A phenylalanine, its aromatic ring set on a helix among charged and polar neighbours, is the most distinctive residue of the site considered here. It belongs to BarA, a signal transduction histidine kinase from Legionella, and our target may be a single domain of that protein. The binder is a 63-residue minibinder. All structures and binding effects that follow are predicted by computation, not measured in a laboratory.

Target sequence: MSTAKKNILILIVEDNTIAARTAKFIFEMLGCQVEIIENGDNAVDMAKINHYDAICMDIGLPTISGIQACSMIREYEAKNNLHSVPIIAVTGNCSPHEIEEYIAVGMQEVIAKPLTKEKAEHLLSFCRE

Starting binder sequence: QRRRRSDSRLERQFRELVRILRRARRRLRRARRSGDAPAASSAERQVETLERAIAEYEEEQQQ

Co-folded model of the target and the binder:
């Protein structure tokens, strides 16, 4: 078809308002469309009904953890023969063992807070194709 | 290179972040005057996050 341009759509899962708004600003500065969800359960629901190019997931969400949300999304994708959306963990501190756990559950990469323009550009490298 | 104008929506969002930063700086000053160390630490972190995002936008506009 004649769609010449792709608009990258990012889901930010973050319950801290200032962190979410600054992350949204950074991705929009890079040309992305951005949606913010504060709740892990709602993030899973949104991932099922929309085609996000990547999900930026805060691990420390209050109701279900980002790990649990990622696991549920991966199970949904496998059951429906869908491609795995890049899910990037964003966290303040984590040990090498925690990083291994995040990768094992299906996260693409772990990024330490704060989310900078450089880190966001790196995240976008996973969105090709 | 174009150091040119990004879209006007992004410029409005930038100005909104600047307003949020000004409010965070006021909260920091109040917390310091009252000796509320936890509030001051929280506000300082918010100020640093906002200042970094704003600086990155300004650098982008100069390219």
């Amino acid at each position: 078809m004649s769609t010449a341009k792709k608009n990258i759509l990012i889901l930010i899962v973050e319950d801290n308002t200032i962190a979410a708004r600054t992350a949204k600003f950074i991705f929009e500065m890079l040309g992305c469309q951005v949606e913010i969800i504060e709740n892990g359960d709602n993030a899973v629901d949104m991932a099922k009904i929309n085609h996000y190019d990547a999900i930026c997931m805060d691990i420390g969400l209050p109701t279900i953890s980002g790990i649990q949300a990622c696991s549920m999304i991966r199970e949904y994708e496998a059951k429906n023969n869908l491609h795995s959306v890049p899910i990037i963990a964003v966290t303040g501190n984590c040990s090498p063992h925690e990083i291994e756990e995040y990768i094992a559950v299906g996260m693409q990469e772990v990024i330490a807070k704060p989310l900078t323009k450089e880190k966001a550009e790196h995240l976008l490298s996973f969105c090709r194709e | 290179q174009r150091r040119r104008r990004s879209d006007s929506r992004l410029e409005r969002q930038f100005r909104e972040l600047v307003r949020i930063l000004r409010r965070a700086r006021r909260r920091l000053r109040r917390a310091r005057r009252s000796g509320d160390a936890p509030a001051a630490s929280s506000a300082e972190r918010q100020v640093e996050t906002l200042e970094r995002a704003i600086a990155e936008y300004e650098e982008e506009q100069q390219q």

Each variant is built on the best design so far, the current lead, and compared with it. We begin with the starting binder, which the prediction cannot place on the target with confidence.

If L10->F is made, in the binder's first helix, binding to the target is likely to be poorer. An aromatic ring replaces a branched aliphatic side chain, but neither version has a reliable placement, so no contact explains the decline. The edit is dropped.

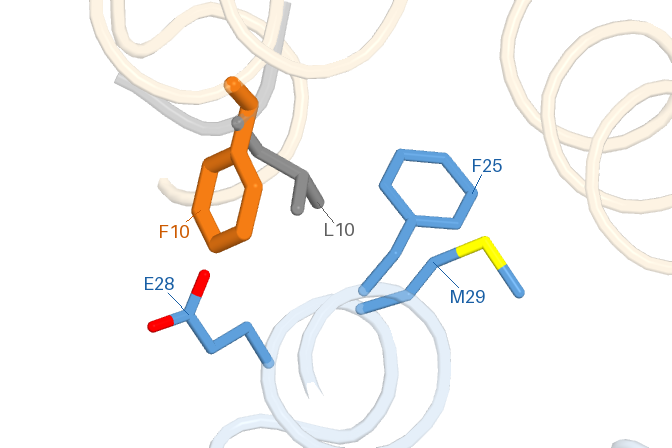
L10->F near target F25, E28 and M29, with the old side chain in gray, the new one in orange and the target's residues in blue. Here and below, any dashes link polar atoms that lie close in one sampled model; the text follows the consensus of the predictions, so the two can differ.

I'd call E16->R neutral for predicted binding. Reversing this charge on the first helix leaves the binder without a defined position on the target, and the starting design remains the current lead.

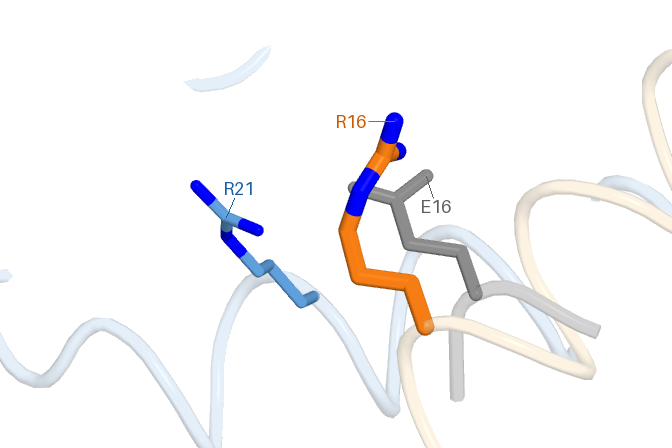
E16->R, shown with target R21.

My guess from the prediction is that Q46->M weakens binding. This second-helix edit trades a polar amide for a flexible, hydrophobic thioether. The complex is uncertain both before and after, so we have no contacts to reason from, and glutamine stays.

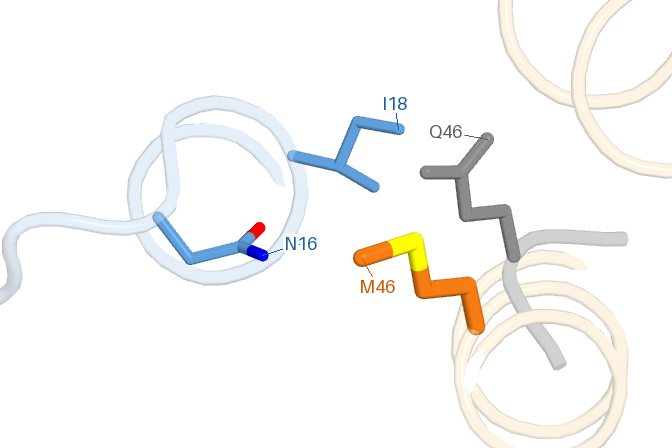
Q46->M, shown with target N16 and I18.

Computed for Q13->W together with Q46->V: weaker binding to the target. Each helix loses an amide and gains a hydrophobic group, yet the binder still finds no convincing placement. We cannot tell which edit is responsible, and neither is kept.

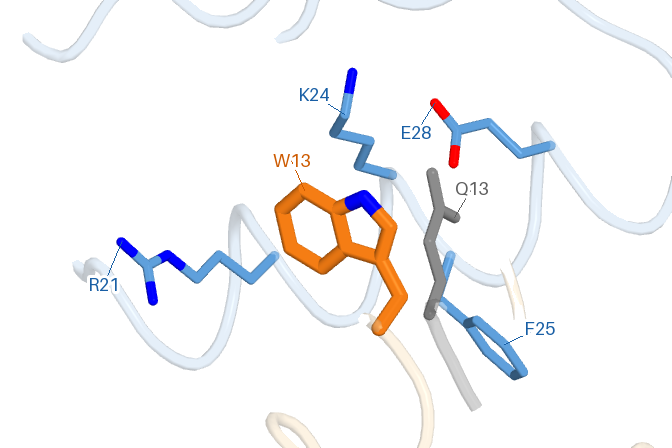
Q13->W, shown with target R21, K24, F25 and E28.

It would seem that L17->F leaves predicted affinity for the target far higher. The binder now takes up a well-defined position, with F17, on its first helix, lying against R21, T22 and F25 of the target. A broad, rigid ring can cover the aliphatic stem of an arginine, the methyl group of a threonine and another ring all at once, which plausibly makes it an anchor. This variant becomes the current lead.

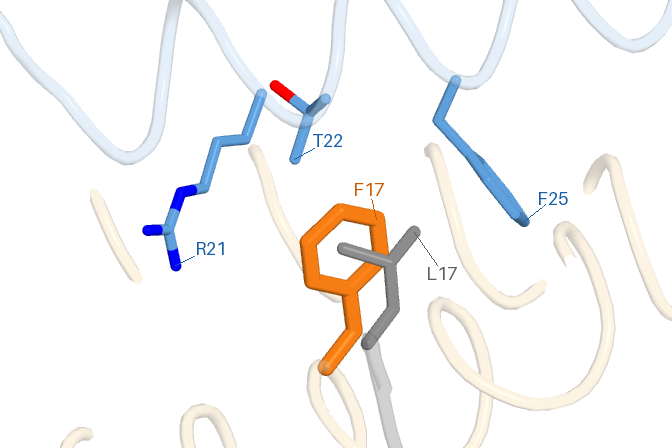
L17->F, shown with target R21, T22 and F25.

Here is how the variant with L10->F and Q13->I fares: it is predicted to bind the target far worse. In the current lead, L10 rests on target F25 and M29, and Q13 also lies against F25. With both replaced, the model can no longer place the binder reliably. Two neighbours of the same target ring change together, so the loss cannot be assigned to either. Both edits are discarded.

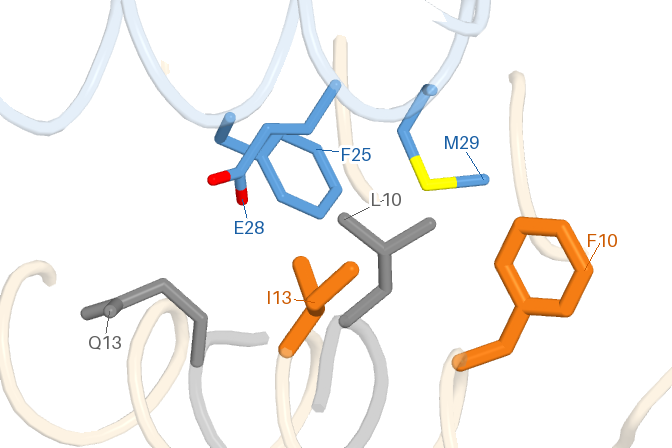
Q13->I and L10->F, shown with target F25, E28 and M29.

If L10->M and F14->E are made, binding is likely to be far poorer. Again the placement becomes uncertain. Methionine is floppier than the leucine that meets target F25 and M29, while glutamate puts a charge where binder F14 only grazes F25. Either could disturb this hydrophobic patch, and the pair does not tell us which. The current lead stands.

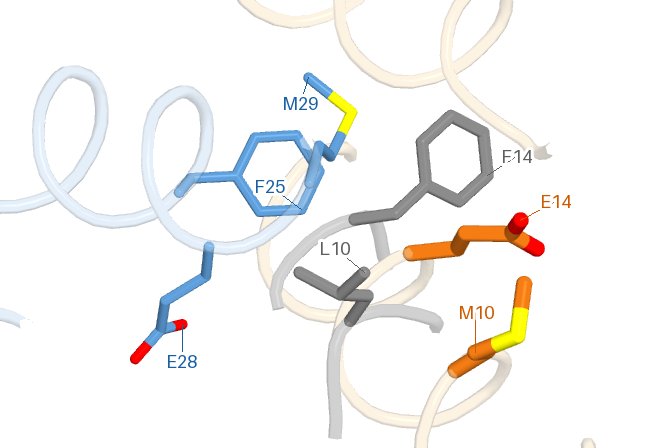
L10->M and F14->E, with the variant laid onto the earlier design's pose beside target F25, E28 and M29.

I'd call R9->Y with L10->F a winner for predicted binding. Binder R9 forms a salt bridge with target E28, but also sits close to the like charge of target K24. Y9 instead hydrogen-bonds to E28 and lies against it, carrying no charge of its own. F10 keeps the leucine's contacts with F25 and M29 and extends to E28. Meanwhile, binder R5 takes up the salt bridge to E28, along with the proximity to K24.

The two rings may cover this stretch of target helix more fully, but neither edit can take the credit alone. Notice that L10->F appears in earlier variants with poorer predictions: an edit has to be judged in its context. Both edits enter the current lead.

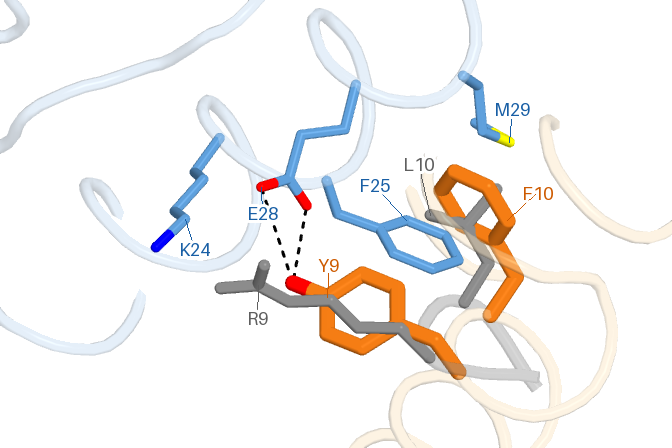
L10->F and R9->Y, shown with target K24, F25, E28 and M29.

My guess from the model is that A53->F greatly weakens binding. The small A53, on the second helix, sits against target T22. Phenylalanine keeps that contact and reaches target F25 and I26 as well, but elsewhere binder R5 loses its salt bridge to E28 and binder Q13 loses a hydrogen bond to R21. The likely reading is that the ring is too bulky here and shifts the first helix. Extra contact at one position need not improve the whole interface, and alanine is retained.

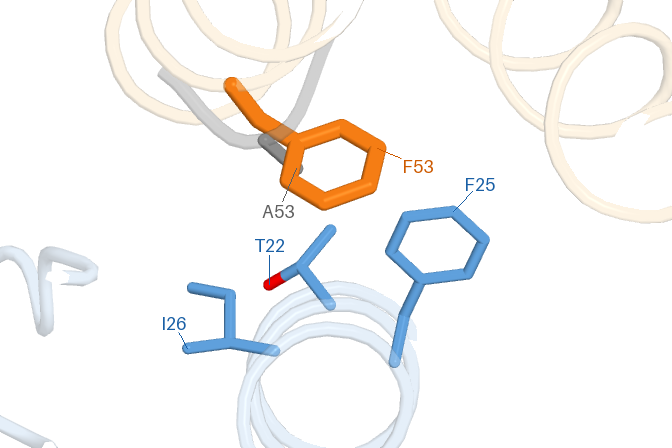
A53->F, shown with target T22, F25 and I26.

Computed for F17->L: much weaker binding to the target. This reversal restores the original residue in an improved setting, and the binder does keep a defined position. Leucine, however, reaches only target F25 and gives up R21 and T22. A new contact between binder L50 and T22 apparently does not compensate. Both directions of the swap suggest that the breadth of the ring matters, so F17 stays.

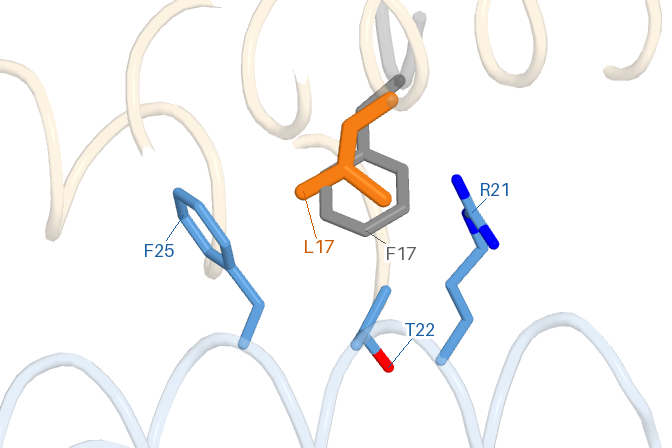
F17->L, shown with target R21, T22 and F25.

It would seem that R2->K leaves predicted affinity where it was. In the loop at the binder's N-terminus, arginine just brushes target A4, and lysine makes no lasting contact. The charge is conserved and there is little to lose. The current lead keeps R2.

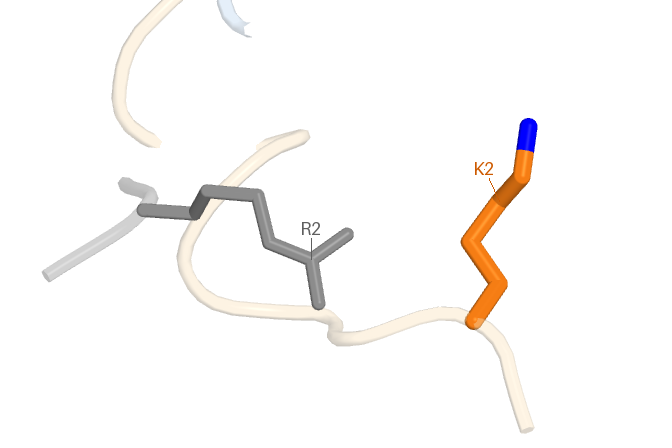
R2->K, with the old binder laid onto the new pose and no target residue close enough to draw.

Here is how the E56->D variant fares: it is predicted to bind about the same. On the second helix, both acids lie against target K117 and hydrogen-bond to its backbone, so the shorter side chain seems able to do the same job. Binder E48 also picks up a contact with target P114, without evident benefit. The edit is not carried forward.

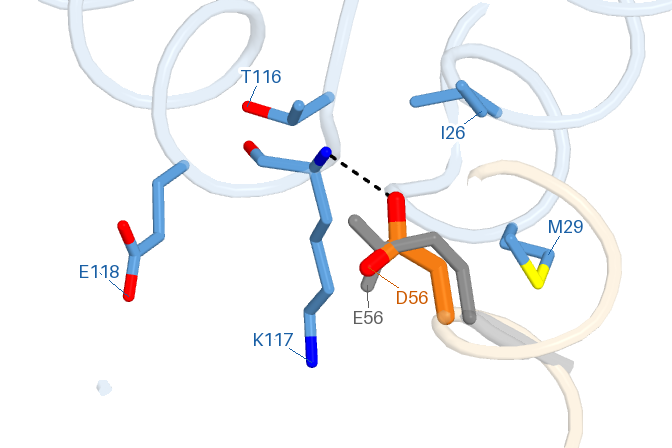
E56->D, shown with target I26, M29, T116, K117 and E118.

If F10->Y is made, binding is likely to be far poorer. F10 nestles against target F25, E28 and M29, and adding a single hydroxyl leaves the binder with no dependable placement. That group may crowd the patch, or be shielded from water without finding a hydrogen-bond partner, though we have no trustworthy structure to check. F10 is kept.

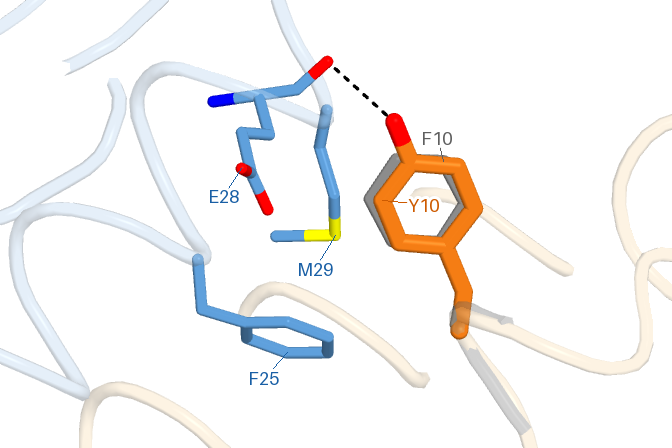
F10->Y, shown with target F25, E28 and M29.

I'd call Q46->N a winner for predicted binding. Glutamine lies against target I18. Asparagine, shorter by one methylene, preserves that contact and adds a hydrogen bond to N16, in the target loop just before the helix. Binder T49 now settles against I18 too. The shorter amide probably lines up better with its partner and lets the second helix sit more snugly. Methionine and valine, tried here earlier, lack such an amide, although those variants offer no reliable structure for comparison. This is the new current lead.

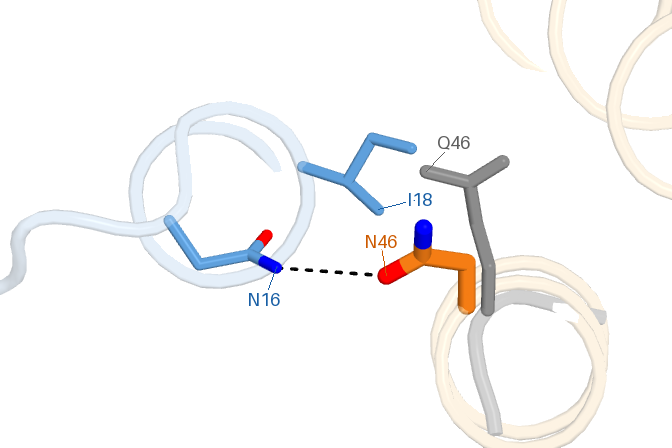
Q46->N, shown with target N16 and I18.

My guess from the prediction is that Y9->N weakens binding severely. Tyrosine both lies against target E28 and hydrogen-bonds to it, whereas with asparagine the binder's position becomes uncertain. Asparagine can donate hydrogen bonds, but it may be too short to reach E28, as both tyrosine and the original arginine do. It also tends to suit helices poorly. Y9 remains.

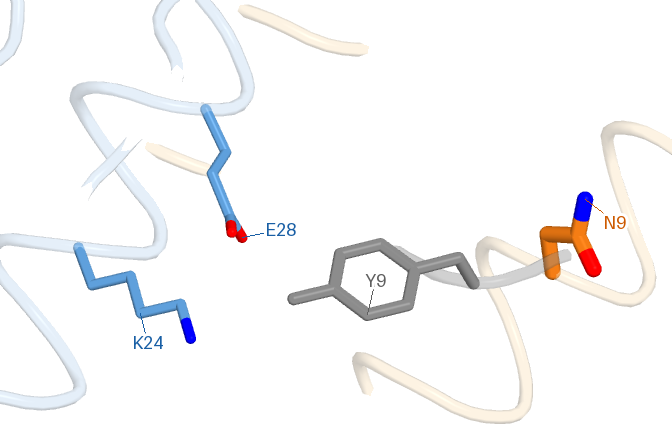
Y9->N, with the variant laid onto the earlier design's pose beside target K24 and E28.

Computed for Q1->S: essentially unaltered binding to the target. Neither residue holds a persistent contact from the binder's N-terminal tip, which fits the lack of effect. The edit is not adopted.

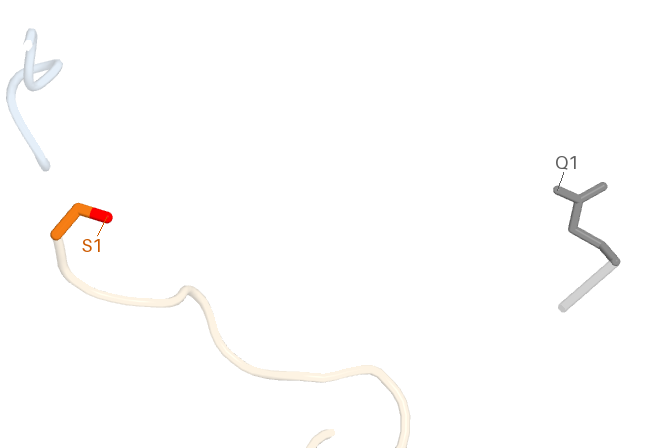
Q1->S, with the old binder laid onto the new pose and no target residue near enough to draw.

The best design overall is therefore the current lead, carrying R9->Y, L10->F, L17->F and Q46->N. It is predicted to bind far better than the starting design, and its interface is modelled with confidence.

Final binder sequence: QRRRRSDSYFERQFREFVRILRRARRRLRRARRSGDAPAASSAERNVETLERAIAEYEEEQQQ

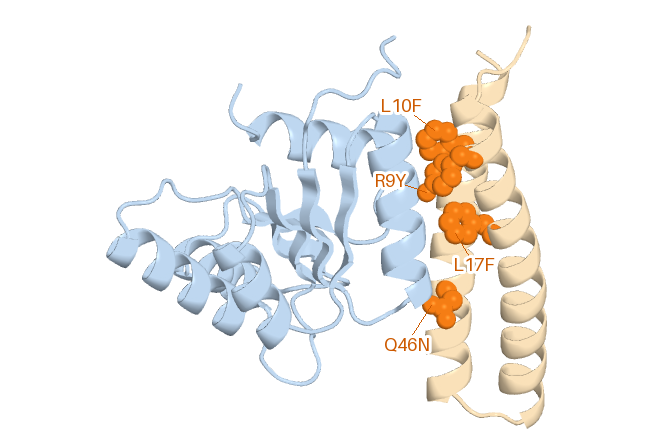
The whole final complex, with the target in pale blue, the binder in pale orange and the side chains that differ from the start as orange spheres.

What does this target want from a binder? The predictions favor close hydrophobic cover around target F25, supplied largely by the binder's first helix. The best-supported choice is phenylalanine at binder position 17, spanning target R21, T22 and F25. At position 10 they favor a nonpolar ring against F25 and M29, in company with a tyrosine at position 9 that reaches and hydrogen-bonds to E28. Binder Q13, and Y57 from the second helix, complete the surroundings of F25.

Along the second helix, the predictions favor a short amide at position 46 to pair with target N16, and a small residue at position 53 against T22. Either acid serves at position 56, beside the backbone of target K117. The final model also has binder I20, T49 and L50 gathered around target I18, binder E48 and R52 against target P114 and T116 respectively, and a salt bridge from binder E60 to K117, though no edit tests these positions.

The predictions disfavor a hydroxyl on the ring at binder position 10, a short side chain at 9, leucine at 17 and a bulky ring at 53, while conservative edits at the N-terminal tip make little difference. They favor side chains sized to their own patch of the target, with hydrogen-bonding groups placed where a partner is within reach.